The target was a DUF1843 domain-containing protein, possibly just one domain of it.

Target sequence: MKNFANAEFSPEVIDLMTIALEAAVATLPEPVHSSHVNALAESILRTAGAGERDILNLQRIALMELQLATRN

Starting nanobody, numbered sequentially along the chain: QVQLVESGGGLVQPGGSLRLSCAASGSFDYILMMGWYRQAPGEQRESVASMASNGFTEYADSVKGRFTISRDNAKNTVALQMNSLKPEDTAVYYCHAIVISYKTIGAYWGQGTQVTVSS

Structure prediction before any mutation:
């Protein structure tokens, strides 16, 4: 079935990912480091690629992964 | 504005090899993913191979073991090594990139390069 291989990110999914990224970044204390923005976006891309479409879930998972990666 | 420019397409016999290249240029902060899609006449565009910023790769089942995606971060270039080519690989191959710009995520496409596998 050829259409199932078309799991590219549609414009609608790209919009969801951007909304989730912006919301996640808005919760970060200043100054906001570009490495943190990139890590959040990487998490959102991976999670959306696995099928997640709920903006709050995308945001929460990305923030949780960032917190785990930056613990001291 | 981001531009993706493909090269390396052509005509090859079954069992042959080709290497596609795609260079990204323009204004962006970070490349999240680059990859390749293809579209045969009368068919929908399908994913072929992708590489995320962390090096994770995915391949369509139909190309696993035959195609290899690689990336040169210093040149913002992705390549697709296509071995053991079959007539069913005949398609226009498109470069695709997902990037961050001003805390927004954008998706971009190249103009495509033709690959024809025929005896």
């Amino acid at each position: 079935m050829k259409n199932f291989a078309n799991a590219e990110f549609s414009p609608e999914v790209i919009d969801l990912m951007t909304i989730a990224l912006e919301a996640a970044v808005a919760t970060l204390p200043e100054p906001v480091h570009s490495s943190h923005v990139n890590a959040l976006a990487e998490s959102i891309l991976r999670t959306a690629g696995a099928g997640e479409r709920d903006i709050l879930n995308l945001q929460r998972i990305a923030l949780m992964e960032l917190q785990l990666a930056t613990r001291n | 504005q981001v531009q993706l420019v493909e090269s390396g397409g052509g005509l090859v016999q079954p069992g042959g090899s080709l290497r596609l290249s795609c260079a990204a240029s323009g204004s962006f902060d970070y490349i999240l993913m680059m990859g390749w899609y293809r579209q045969a006449p009368g068919e929908q565009r399908e994913s072929v191979a992708s590489m995320a910023s962390n090096g994770f790769t995915e391949y369509a089942d139909s190309v696993k073991g035959r195609f290899t995606i690689s990336r040169d971060n210093a040149k913002n270039t992705v390549a697709l090594q296509m071995n053991s080519l079959k007539p069913e690989d005949t398609a226009v191959y498109y470069c695709h990139a997902i990037v961050i710009s001003y805390k927004t995520i954008g998706a971009y496409w190249g103009q495509g390069t033709q690959v024809t596998v025929s005896s």

All structures and binding effects here were computed, and it would take experiments to confirm them.

The first mutant had arginine in place of Thr104, leucine in place of Gly106 and serine in place of Ala107, all in CDR3. The predicted effect was positive. Arg104 kept threonine's contact with the target's Thr18 and added a salt bridge to Glu22. Leu106 only grazed the target's Ile14, while Ser107 lay against it as alanine had. The salt bridge was a plausible source of the gain, though the substitutions came together and the pose shifted. This mutant became the reference.

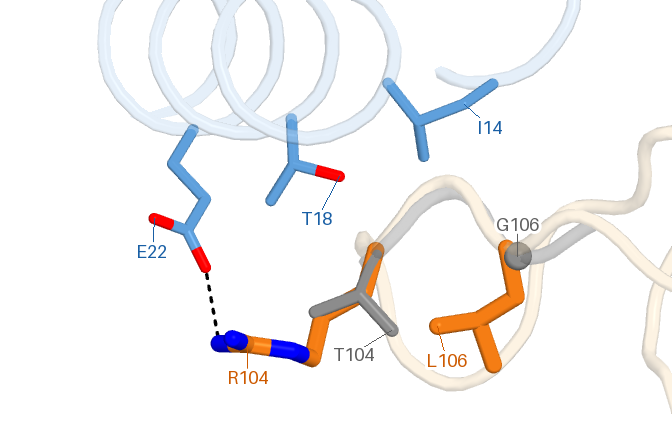
Arginine for Thr104 and leucine for Gly106 near the target's Ile14, Thr18 and Glu22, with old side chains gray, new ones orange and target residues blue. Only one of the repeated predictions is pictured each time, with dashes for its possible hydrogen bonds; the discussion ignores those that don't recur across predictions.

Next came arginine in place of Tyr30, asparagine in place of Ser53, serine in place of Lys103 and leucine in place of Ile105. Together they were predicted to be very harmful. Tyr30 in CDR1 and Ser53 in CDR2 had both hydrogen-bonded to the target's Glu42, and neither replacement did. Ser103 gave up lysine's contact with the target's Val25, and Leu105 lost Ile14. The binder's Leu32 and Ile100 also lost contacts, so the interface loosened broadly.

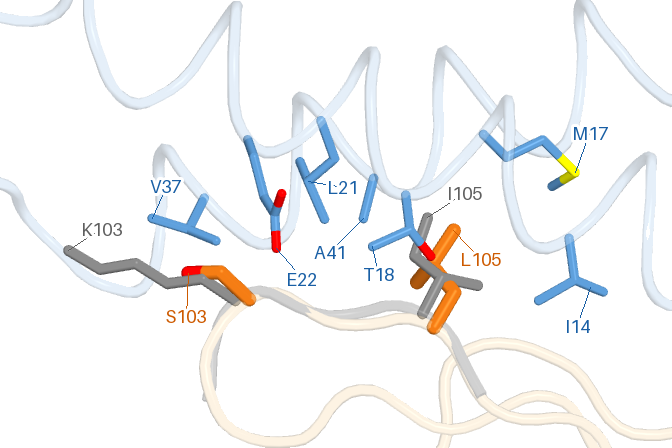
Leucine for Ile105 and serine for Lys103, with the target's Ile14, Met17, Leu21 and Glu22.

With alanine in place of Met33, tyrosine in place of Ser53, phenylalanine in place of Ile98 and methionine in place of Ile105, the predicted effect was strongly negative. Ala33, like methionine, made little contact. Tyr53 traded serine's hydrogen bond with the target's Glu42 for one with Arg46, and Phe98 reached beyond the target's Phe9 and Ile14 to Met17 and Leu45. But the pose moved, and both Met105 and Ser107 parted from the target's Ile14. The larger side chains may have displaced the binder.

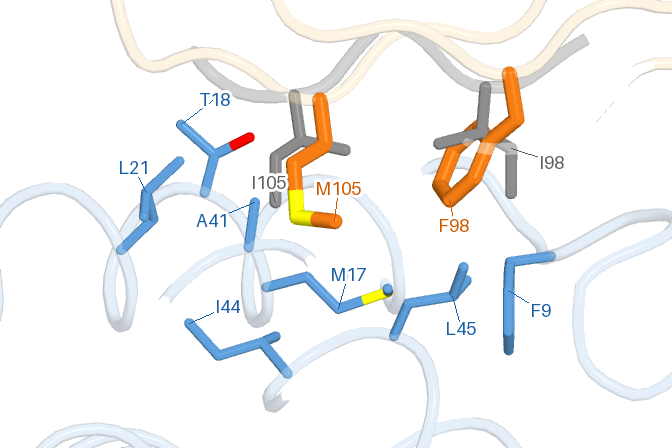
Methionine for Ile105 and phenylalanine for Ile98, with the target's Phe9, Met17, Leu21 and Leu45.

Another mutant carried arginine in place of Leu32, glutamate in place of Ser53, valine in place of Ile98 and glycine in place of Ser107. This combination was predicted to do great harm. No reliable binding geometry emerged, so only the old contacts offered clues. Leu32 had rested against the target's Ala41 and Glu42, a spot perhaps too tight for arginine. Glu53 would have put a negative charge beside that glutamate, while valine and glycine offered less to cover the target's Ile14.

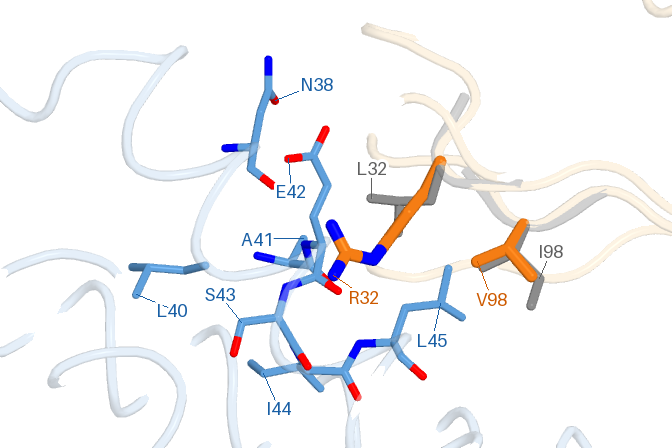
Arginine for Leu32 and valine for Ile98, laid onto the earlier design's pose near the target's Ala41, Glu42 and Leu45.

Arginine in place of Tyr30, paired with threonine in place of Ile105, also had a strongly negative predicted effect. Again the binder could not be placed with confidence. Ile105 had nestled among the target's Ile14, Met17 and Leu21, a hydrophobic patch that a smaller, polar side chain would probably fill poorly. Tyrosine's hold on the target's Asn38 and Glu42 was at stake too.

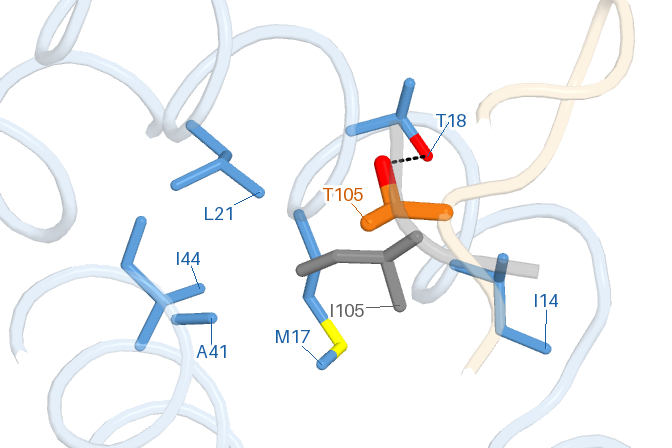
Threonine for Ile105, with the target's Ile14, Met17, Thr18 and Leu21.

Phenylalanine in place of Tyr30 and threonine in place of Ser53 were predicted to be harmful. The ring still lay against the target's Asn38 and Glu42, and Thr53 touched Glu42, but neither hydrogen-bonded to it. Leaving that carboxylate without these partners, and with nothing gained in return, may explain the loss.

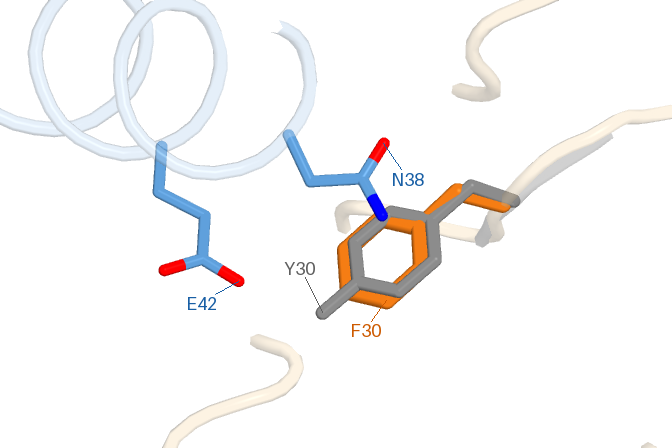
Phenylalanine for Tyr30, beside the target's Asn38 and Glu42.

For asparagine in place of Arg104 with phenylalanine in place of Ile105, the predicted effect was negative. Asn104 stayed against the target's Thr18 but lacked the salt bridge to Glu22. Phe105 kept isoleucine's contacts and extended to the target's Ala41 and Ile44, yet the binder's Ile98 lost Ile14 and its Ile100 lost Asn38. The ring may have made room for itself at its neighbors' expense.

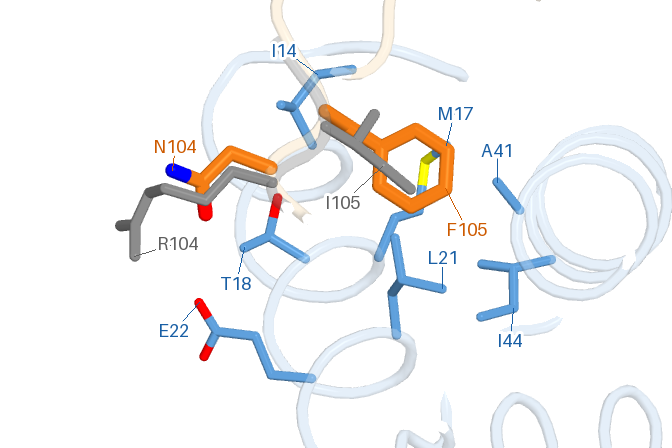
Phenylalanine for Ile105 and asparagine for Arg104, with the target's Thr18, Glu22, Ala41 and Ile44.

The following mutant had tyrosine in place of Ser53, glutamate in place of Ile100 and lysine in place of Ile105. It was predicted to be severely harmful, and yielded no dependable complex. Ile100 had covered the target's Asn38 and Ala41, and Ile105 the hydrophobic patch. Burying charges there would likely be costly, and Tyr53 put a bulky ring where a small hydrogen-bonding residue had been.

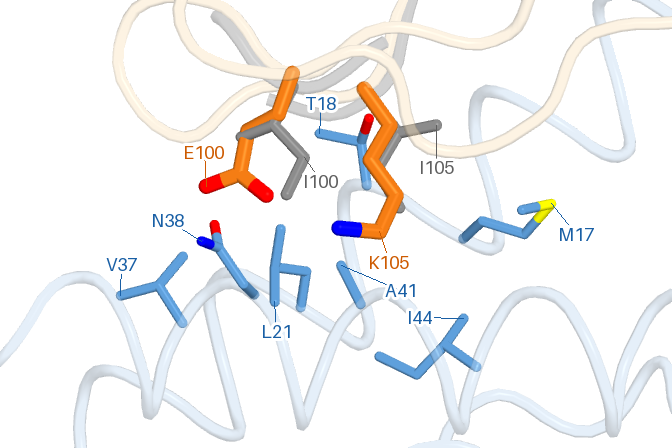
Lysine for Ile105 and glutamate for Ile100, laid onto the earlier design's pose near the target's Met17, Leu21, Asn38 and Ala41.

Asparagine in place of Tyr30 and serine in place of Arg104 gave a negative predicted effect. Asn30 still met the target's Asn38 but no longer Glu42. Ser104 only brushed the target's Thr18 and Glu22, with no salt bridge. Both replacements seemed too short to engage the glutamates.

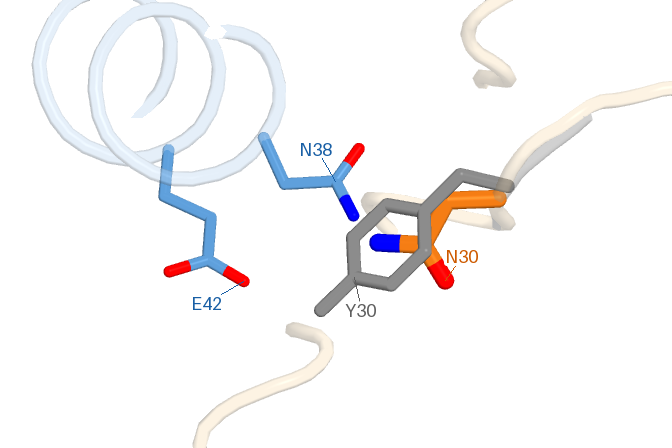
Asparagine for Tyr30, with the target's Asn38 and Glu42.

Then came tyrosine in place of Leu32, serine in place of Ile98 and tryptophan in place of Ile105. The predicted effect was heavily negative, and the binder's position was left uncertain. Large rings may have crowded sites that leucine and isoleucine had fitted, while serine could offer little of Ile98's hydrophobic contact with the target's Phe9 and Ile14.

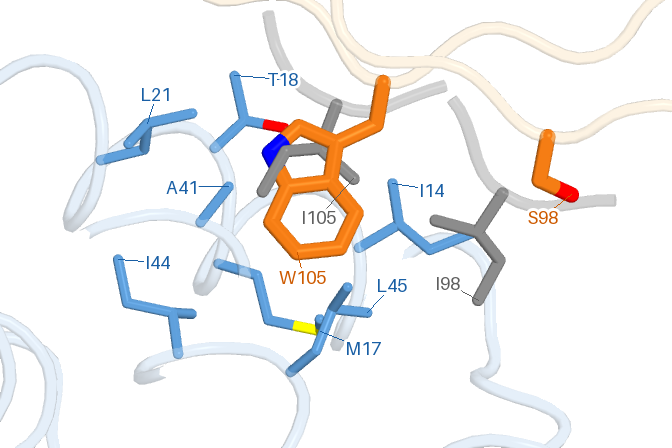
Tryptophan for Ile105 and serine for Ile98, with the target's Ile14, Met17, Leu21 and Leu45.

Asparagine in place of Ser53 with valine in place of Ile105 was predicted to be very harmful. Asn53 once more failed to hydrogen-bond to the target's Glu42. Val105 kept the backbone hydrogen bond to the target's Thr18 but, being a carbon smaller, fell short of Leu21. The pose shifted, bringing the binder's Leu32 onto the target's Leu45 and taking Ile100 off Asn38. Even conservative substitutions appeared to upset the fit.

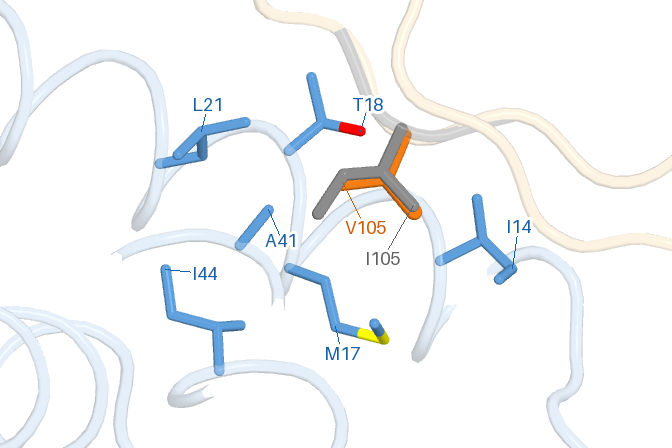
Valine for Ile105, with the target's Ile14, Met17, Thr18 and Leu21.

A further mutant combined serine in place of Tyr30, proline in place of Ile98, glutamate in place of Arg104 and leucine in place of Ile105. Its predicted effect was strongly negative. With no trustworthy structure, the causes could only be inferred. Glu104 would have faced a like charge at the target's Glu22, proline could have distorted CDR3, and Ser30 lacked the ring that had covered the target's Asn38 and Glu42.

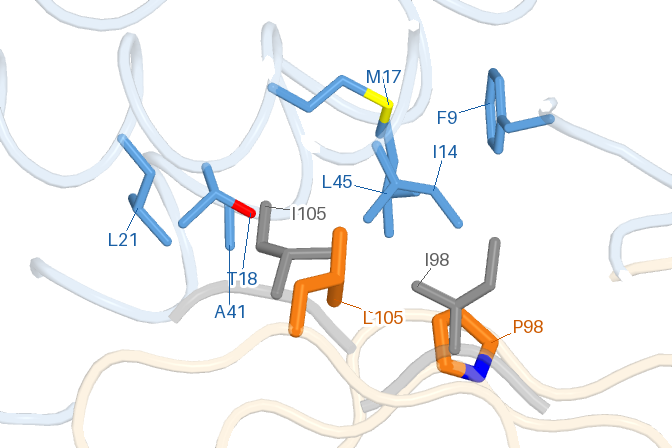
Leucine for Ile105 and proline for Ile98, with the target's Phe9, Ile14, Met17 and Leu21.

Histidine in place of Tyr30 and arginine in place of Ser53 were predicted to be highly harmful. His30 hydrogen-bonded to the target's Asn38 instead of Glu42, and Arg53 formed a salt bridge with Glu42. Attractive as those bonds looked, the binder moved, with Ile100 gaining the target's Val37 and Ile105 losing Ile14. Accommodating the long arginine may have disturbed the hydrophobic fit.

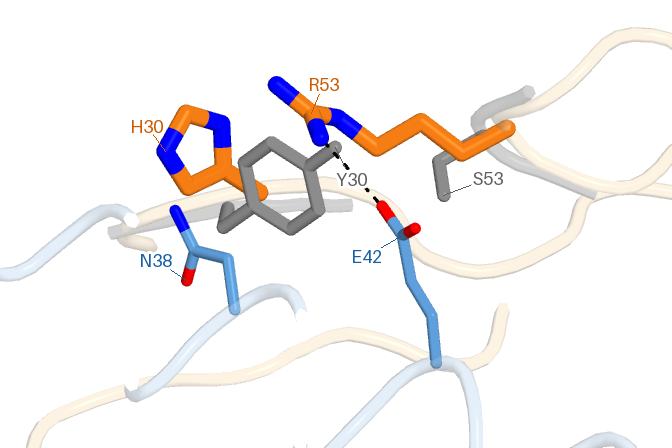
Histidine for Tyr30 and arginine for Ser53, with the target's Asn38 and Glu42.

Phenylalanine in place of Tyr30 returned, now with glutamate in place of Asn54. The pair was predicted to be helpful. Phe30 again kept the ring contacts without the hydrogen bond, but this time Ser53 remained. Asn54 had made no lasting contact, whereas Glu54 formed a salt bridge with the target's Arg46, despite lying close to the like-charged Glu42. That bridge probably outweighed the costs, and this mutant became the reference.

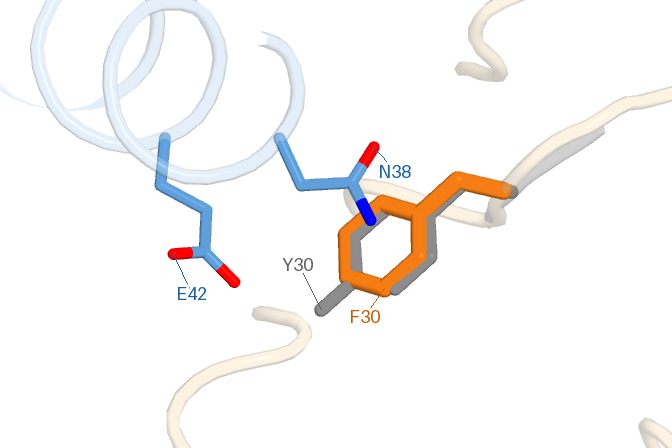
Phenylalanine for Tyr30, next to the target's Asn38 and Glu42.

On that background, valine in place of Leu32, glutamine in place of Tyr59 and leucine in place of Ile100 had a negative predicted effect. Val32 added the target's Leu45 to the old contacts, Leu100 added Val37, and position 59 stayed out of steady contact. The binder's Met33 lost its contact with the target's Phe9, but otherwise the contacts did little to explain the result.

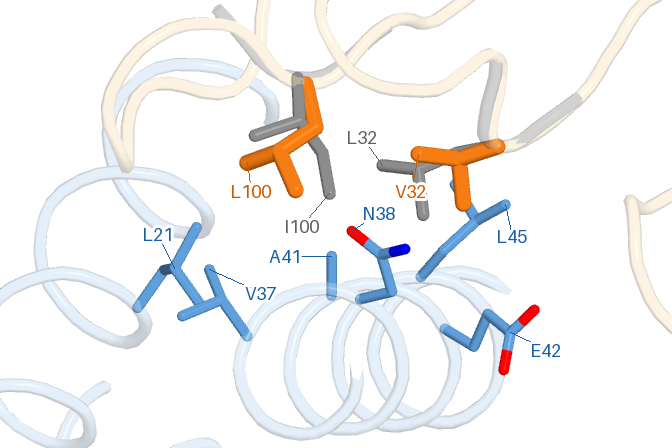
Valine for Leu32 and leucine for Ile100, with the target's Val37, Asn38, Ala41 and Leu45.

Tyrosine in place of Phe30, threonine in place of Ala52, glutamine in place of Ile100 and threonine in place of Leu106 followed. The predicted effect was positive. Thr52 reached the target's Leu45, where alanine had made no steady contact. Gln100 still covered the target's Asn38 and Ala41 and added a hydrogen bond to Asn38, as suits a neutral amide. Thr106, like leucine, only skimmed the target's Ile14. The binder's Tyr102 gained the target's Val37 and its Lys103 gained Leu21 and Glu22, although Tyr30 and Leu32 no longer touched Glu42. No single substitution could be credited.

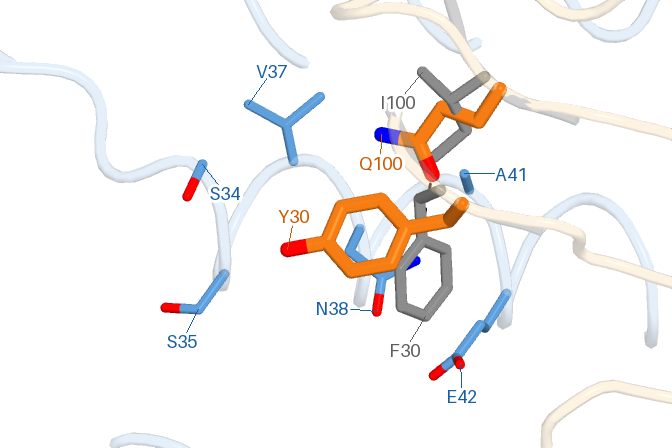
Glutamine for Ile100 and tyrosine for Phe30, with the target's Val37, Asn38, Ala41 and Glu42.

That mutant was the best overall, with a confidently modelled interface and predicted binding far better than the starting nanobody's.

Final sequence: QVQLVESGGGLVQPGGSLRLSCAASGSFDYILMMGWYRQAPGEQRESVASMTSEGFTEYADSVKGRFTISRDNAKNTVALQMNSLKPEDTAVYYCHAIVQSYKRITSYWGQGTQVTVSS

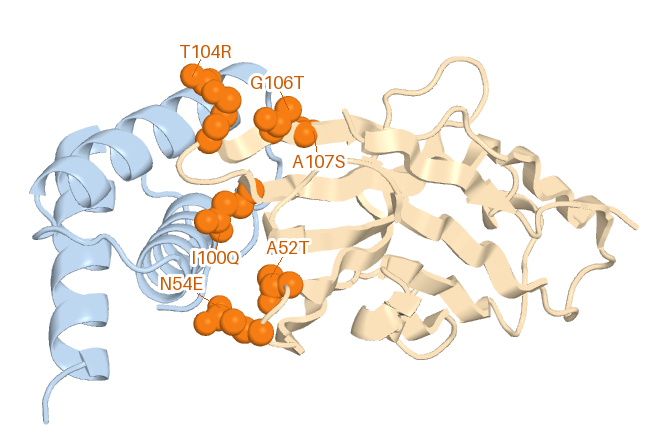
The final complex, with the target pale blue, the binder pale orange and side chains that differ from the start as orange spheres.

For this target, the predictions favored a closely fitted hydrophobic core. The binder's Ile105 sat against the target's Ile14, Met17 and Leu21, with a backbone hydrogen bond to Thr18. Ile98 covered the target's Phe9, Ile14 and Leu45, supported by the binder's Met33 and Thr52, while Leu32 met the target's Ala41. Every mutant altering binder position 32, 98 or 105 fared worse, though always with other substitutions present.

Around that core, the predictions favored a small serine at 53 to bond with the target's Glu42, glutamate at 54 for Arg46, and an aromatic ring at 30 and glutamine at 100 for Asn38. Near the target's Glu22 they favored lysine at 103 and arginine at 104, although the arginine's salt bridge was not among the final contacts. They weighed against charged, polar or bulky replacements for the core leucine and isoleucines, larger side chains at 53, and new contacts that came at the cost of the existing fit.